Client: My target is a GreA/GreB family elongation factor from Mesorhizobium: MPTIDSCQLTTKDYTILEVMRERHPIRDETFSSILQRKISSAVVMFREDIPANVVTLSSRVAYRVNDGPAETRIVAHDHMRGLVGMLLPITNPRGLALLGLAEGQSMSIPTADGSLETLTVHEVVY

My starting design is a 64-residue minibinder: SRKKKREEAVKHYKKVVKRGKKVKDPKRLMQFIALLTRLIRKFRRDFGKSETLKEMIKLLKEVM

Modelled complex:
Amino acid sequence: MPTIDSCQLTTKDYTILEVMRERHPIRDETFSSILQRKISSAVVMFREDIPANVVTLSSRVAYRVNDGPAETRIVAHDHMRGLVGMLLPITNPRGLALLGLAEGQSMSIPTADGSLETLTVHEVVY
Amino acid sequence: SRKKKREEAVKHYKKVVKRGKKVKDPKRLMQFIALLTRLIRKFRRDFGKSETLKEMIKLLKEVM
Repeated sequence: MPTIDSCQLTTKDYTILEVMRERHPIRDETFSSILQRKISSAVVMFREDIPANVVTLSSRVAYRVNDGPAETRIVAHDHMRGLVGMLLPITNPRGLALLGLAEGQSMSIPTADGSLETLTVHEVVY
Repeated sequence: SRKKKREEAVKHYKKVVKRGKKVKDPKRLMQFIALLTRLIRKFRRDFGKSETLKEMIKLLKEVM
């Protein structure tokens, strides 16, 4: 079940996504479509106005893929510092999809085989 | 829908304008002007030129 919801981005996070769009022209249709959806649906605000239950860069997020088990990762700008297993960078479609979502919010994204997977934010932990 | 998202964007912009008009600190005022300018650019990119966009620019001038 595809769901398209608005997202809430800090001014910093939104700028990062705009730069990503400008630097990475459409080569990966899946990633580019998710990126454009995030940018077009974003409500851009000051960080102090973002609710604590919204995913921002550096958030520790418990999320589910479809009805699968919850996974906890840190949504990050990149995957440096050797914590690959703990990080979910926004260069990864799942990380990008989670950015700006609130607890309980979902976003459906295409997978490489053309099917859809639904990401649901369970909990945002500092 | 596109129409609903446009209405939400205008509503959000106007809320930020209201807050900006109450700001006394010059550094904070500059932050509000920067955000409002970004919201105008985003609106133009998302929805194009319009009378609504002209009204948004007029509101920004009231904050400045």

How does it sit on the target?

Consultant: All structures and outcomes here are computed predictions, not measurements. From the binder's first helix, His12 rests on target Val43 and Met45 and hydrogen-bonds to the backbone of target Val44, while Arg19 pairs with target Asp49. On the second helix, Arg28, Gln31, Phe32 and Leu35 gather around target Phe46. Farther along, Arg38 and Lys42 meet target Tyr14, and Arg45 reaches target Glu18 and Arg21.

Client: Binder Arg38 also hydrogen-bonds to target Thr15 and the backbone of Thr11. What does Arg38Glu do?

Consultant: It ranks about level with the starting design, which remains the current lead. Glu38 still touches target Tyr14 but sits near the like charge of Glu18. Binder Arg45 gains a hydrogen bond to target Tyr14, which may offset the losses.

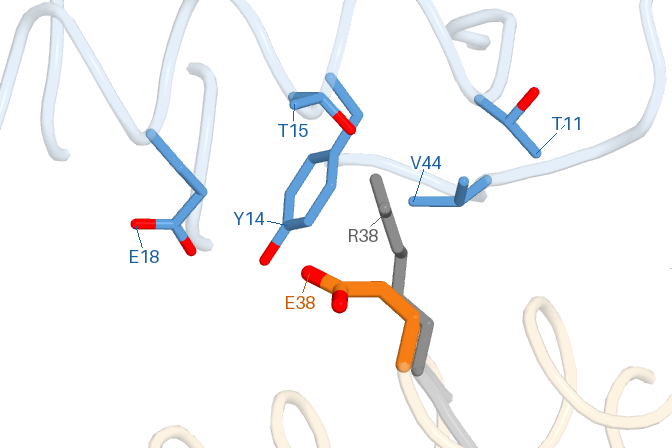
Arg38Glu, with the old side chain in gray, the new one in orange, and target Thr11, Tyr14, Thr15 and Glu18 in blue. Throughout, dashed lines are the polar contacts of just the one model drawn; the text follows the consensus of the predictions, so the two can differ.

Client: Binder Arg28 lies against target Phe46 and forms a salt bridge with Glu48. How about Arg28Asn?

Consultant: That mutant ranks far lower. Asn28 holds no consistent contact with the target, probably because it is too short and lacks the positive charge.

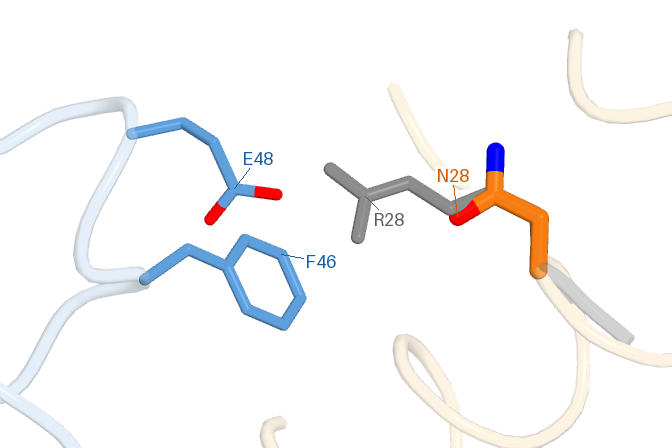
Arg28Asn beside target Phe46 and Glu48.

Client: And Leu35Val, where the binder's leucine nestles against target Val44 and Phe46?

Consultant: It falls far below the current lead. No reliable binding arrangement emerges, so I can only infer that valine, shorter and less suited to a helix, fills this hydrophobic spot poorly.

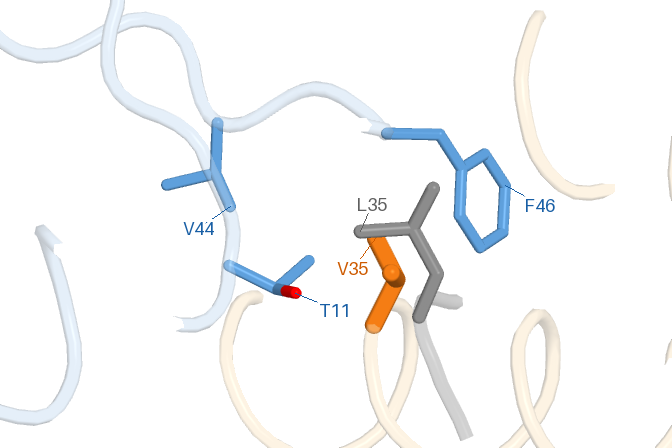
Leu35Val with target Thr11, Val44 and Phe46.

Client: Arg19Tyr replaces the first helix's salt bridge partner for target Asp49. How does it fare?

Consultant: It ranks much lower, and its placement on the target is uncertain. Neutral tyrosine cannot form that charge pair, which may help hold the first helix in position.

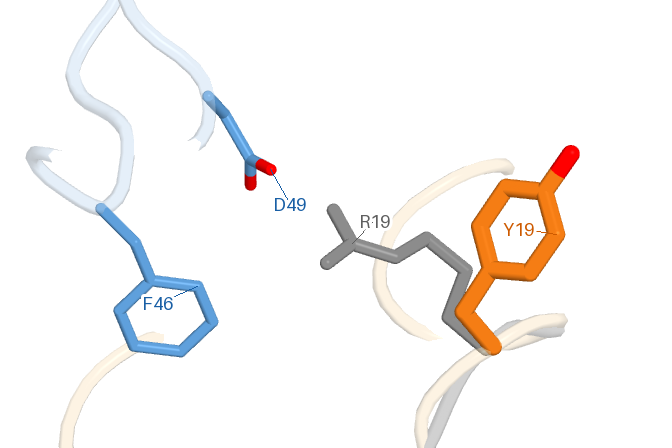
Arg19Tyr laid onto the earlier design's pose, with target Phe46 and Asp49.

Client: Binder Asp46, in the second helix, only grazes target Ser40. What happens with Asp46Pro?

Consultant: The ranking drops steeply, and the binder has no dependable pose. With so little contact to lose, the likely cause is the backbone: proline lacks the amide hydrogen a helix uses and may distort the stretch carrying binder Lys42 and Arg45.

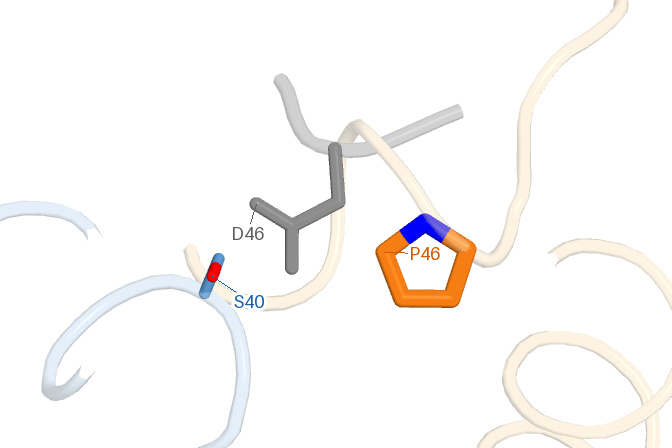
Asp46Pro overlaid on the earlier design's pose, near target Ser40.

Client: Binder Lys42 lies along target Tyr14, Ala42 and Val44, and hydrogen-bonds to the target backbone at Ile39, Ser40 and Ala42. What about Lys42Ser?

Consultant: This ranks far lower, with no trustworthy placement. Serine is presumably too short either to cover that surface or to reach the backbone carbonyls.

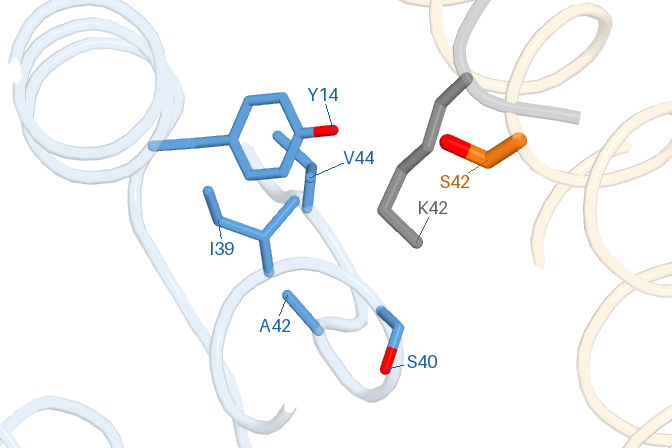
Lys42Ser among target Tyr14, Ile39, Ser40, Ala42 and Val44.

Client: Binder Phe32 presses against target Phe46. Where does Phe32Trp land?

Consultant: Far below the current lead. The pose is too uncertain to read contacts from, but the larger ring may not fit among the side chains around target Phe46.

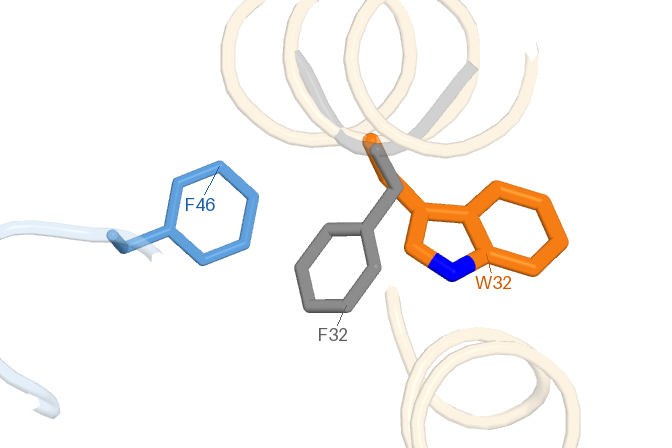
Phe32Trp superimposed on the earlier design's pose, with target Phe46.

Client: Back at binder Arg28, with its contacts to target Phe46 and Glu48, what does Arg28Met give?

Consultant: A much lower rank. Met28 makes no stable target contact. Since asparagine also fares badly, the missing charge looks important, and a long, flexible side chain alone seems insufficient.

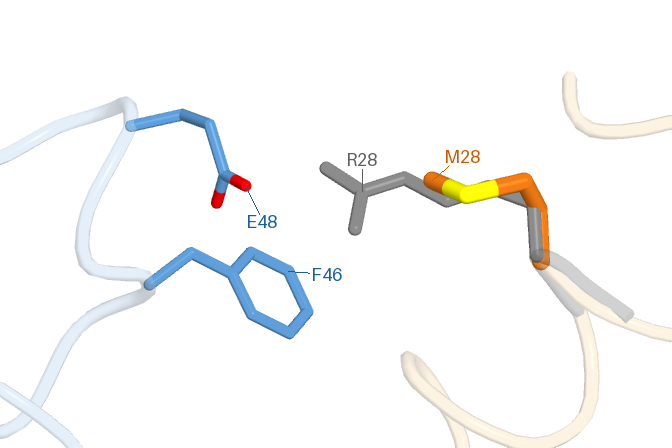
Arg28Met next to target Phe46 and Glu48.

Client: Lys42Arg changes the binder lysine that bonds to the target backbone at Ile39, Ser40 and Ala42. How does it compare?

Consultant: It ranks far lower and yields no convincing pose. The charge is preserved, so shape probably matters: lysine's compact tip may fit among the carbonyls where arginine's broad, flat group cannot.

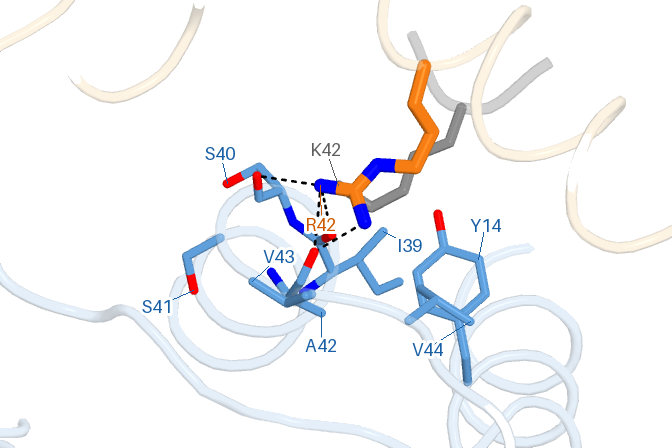
Lys42Arg with target Tyr14 and the stretch from Ile39 to Val44.

Client: What about His12Trp, where the first helix touches target Val43, Met45 and the Val44 backbone?

Consultant: The mutant ranks lower. Trp12 keeps the same packing partners and the backbone hydrogen bond, so the contacts do not explain the decline.

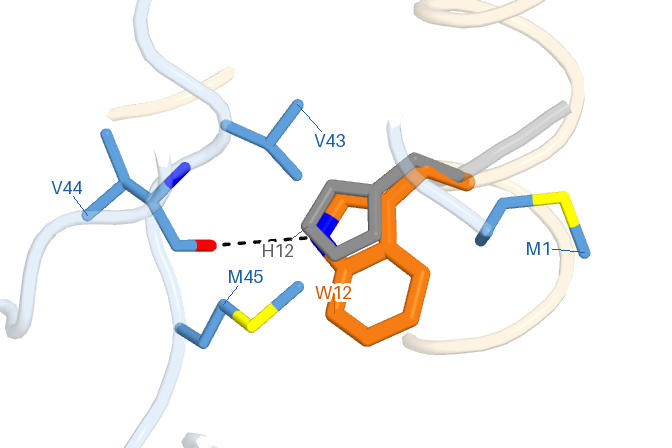
His12Trp alongside target Val43, Val44 and Met45.

Client: Binder Gln31 leans on target Phe46. What is the effect of Gln31Lys?

Consultant: A large fall in rank. Lys31 still touches target Phe46, but binder Arg28 loses its contact with that ring. A new positive charge one helical turn away may push the arginine aside.

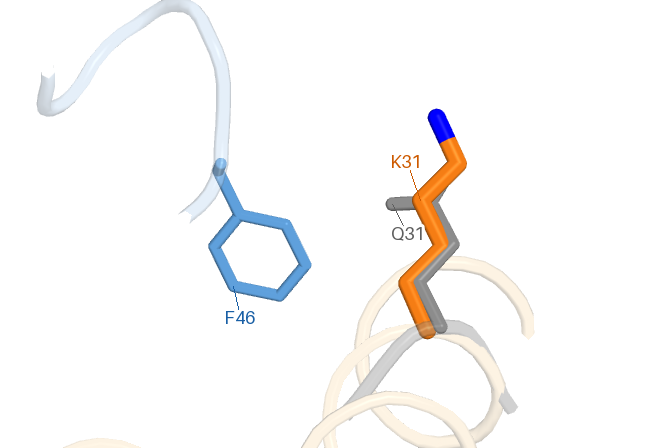
Gln31Lys against target Phe46.

Client: And Gln31Glu, at that same contact with target Phe46?

Consultant: This one ranks higher and becomes the current lead. Glu31 touches the same ring, so the contacts alone give no explanation. A negative charge may steady neighboring Arg28 on this strongly positive binder, which would also fit the result with lysine.

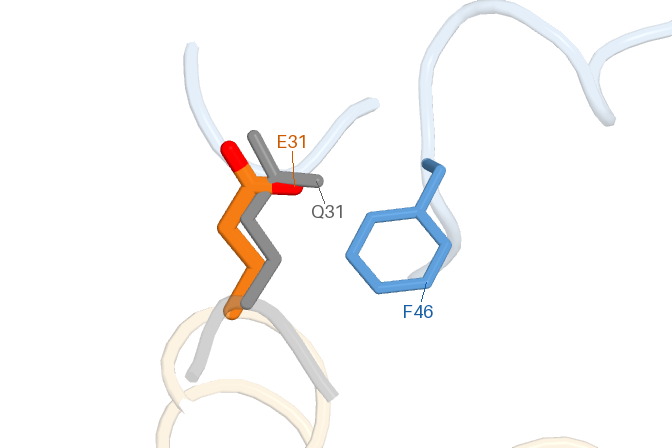
Gln31Glu against target Phe46.

Client: Binder Arg38 contacts target Thr11, Tyr14 and Thr15. With Glu31 in place, what does Arg38Leu do?

Consultant: It ranks higher, so the current lead now carries Gln31Glu+Arg38Leu. Leu38 gives up the hydrogen bonds and sits against target Tyr14 and Val44. Covering that hydrophobic patch appears more useful than what either arginine or glutamate offers there.

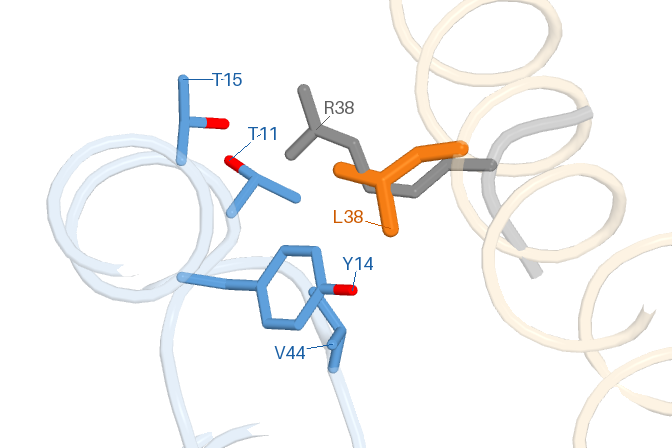
Arg38Leu with target Thr11, Tyr14, Thr15 and Val44.

Client: How does Arg28Lys fare, given the arginine's packing on target Phe46 and its bridge to Glu48?

Consultant: The rank is essentially unchanged, and the current lead keeps arginine. Lys28 retains the salt bridge but loses the ring contact, while binder Glu31 comes near the like charge of target Glu48. Set beside asparagine and methionine, this suggests that positive charge is the main requirement.

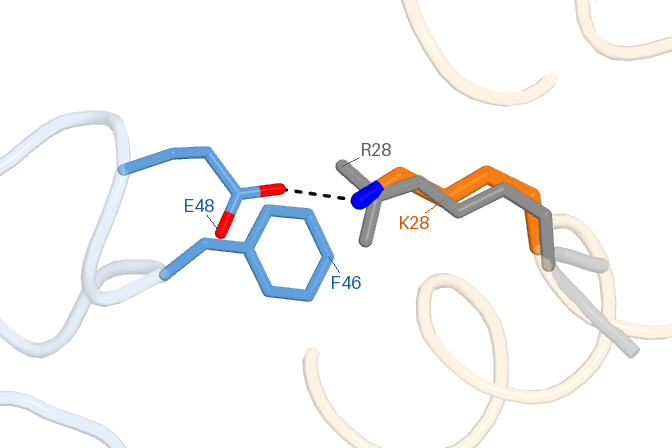
Arg28Lys near target Phe46 and Glu48.

Client: Binder Leu38 now covers target Tyr14 and Val44. What about Leu38Trp?

Consultant: It ranks far lower. Trp38 contacts target Tyr14, Val43 and Val44 and hydrogen-bonds to the Ala42 backbone, but the binder shifts. Its Ala34 reaches target Thr11 and its Arg41 reaches target Tyr14 and Glu18, while His12 loses target Val43 and Val44, and Arg19 loses target Asp49. The bulky ring seems to pry the first helix away, outweighing the new contacts.

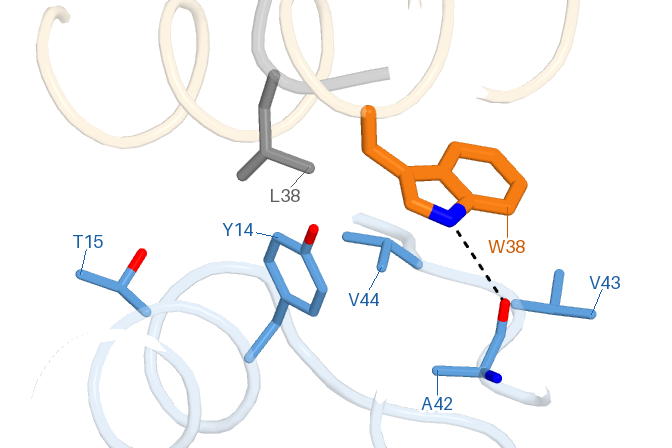
Leu38Trp amid target Tyr14, Ala42, Val43 and Val44.

Client: What happens with Lys42Asp, where the binder's lysine spans target Tyr14 and Val44 and bonds to the backbone?

Consultant: The mutant lands far lower. Asp42 only brushes those two residues, and the backbone bonds vanish. Binder Arg45 also loses target Glu18 and Arg21, and new contacts from binder His12, Arg19 and Arg41 do not compensate. A short, negative side chain cannot donate hydrogen bonds to carbonyls, which is the likely problem.

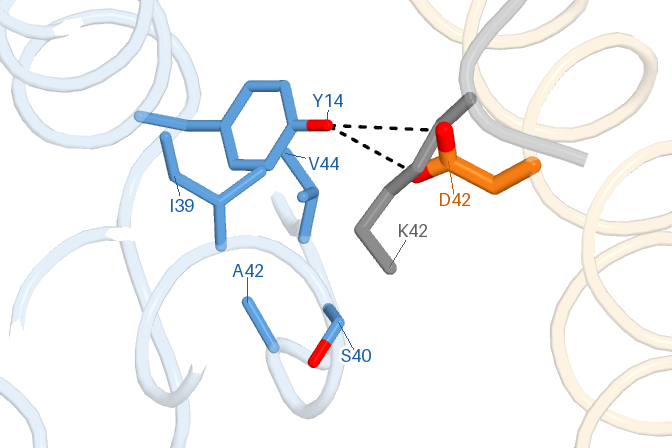
Lys42Asp with target Tyr14, Ile39, Ser40, Ala42 and Val44.

Client: Binder Arg45 pairs with target Glu18 while lying against the like-charged Arg21. What does Arg45Glu change?

Consultant: It ranks about the same and is not carried forward. Glu45 pairs with target Arg21 and sits near Glu18, which gains a salt bridge from binder Arg41. Either charge meets one attraction and one repulsion here, so the effects plausibly balance.

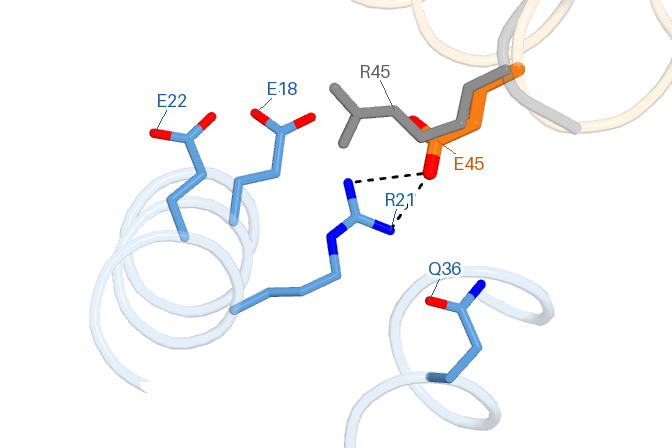
Arg45Glu facing target Glu18, Arg21, Glu22 and Gln36.

Client: In the current lead, Glu31 only skims target Phe46. How about Glu31Asp?

Consultant: The two rank about level, so Glu31 stays. Asp31 rests against the target's ring. The tie suggests that negative charge matters more here than side-chain length.

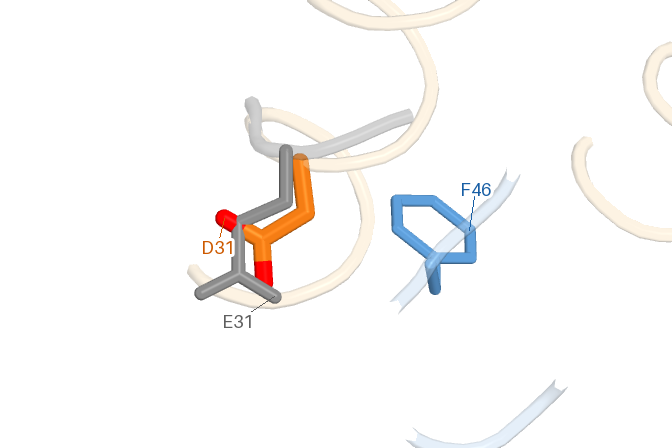
Glu31Asp beside target Phe46.

Client: Which design comes out best overall?

Consultant: The one carrying Gln31Glu+Arg38Leu, which ranks far higher than the start and has a confidently predicted interface: SRKKKREEAVKHYKKVVKRGKKVKDPKRLMEFIALLTLLIRKFRRDFGKSETLKEMIKLLKEVM

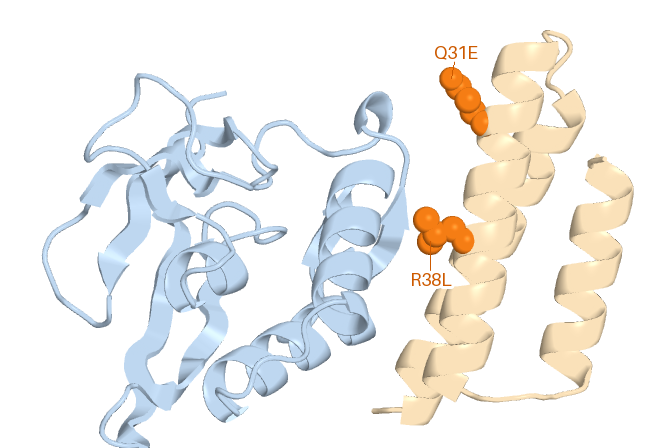
The whole final complex, with the target in pale blue, the binder in pale orange, and the Gln31Glu+Arg38Leu side chains as orange spheres.

Client: So what does this target want from a binder?

Consultant: The predictions favor a closely fitted hydrophobic strip, with binder Phe32, Leu35 and Leu38 covering target Phe46, Val44 and Tyr14. Beside it, they favor lysine at binder position 42 to reach the target backbone, a role that serine, aspartate and even arginine do not fill. Positive residues at binder positions 19 and 28 complement target Asp49 and Glu48, and binder His12 supplies another backbone hydrogen bond. Binder position 31 does best with an acidic side chain, while position 45 accepts either charge.

For predicted binding, avoid tryptophan at binder positions 12, 32 and 38, shortening Leu35 to valine, removing the charge at 19 or 28, lysine at 31, and proline in the helix at 46.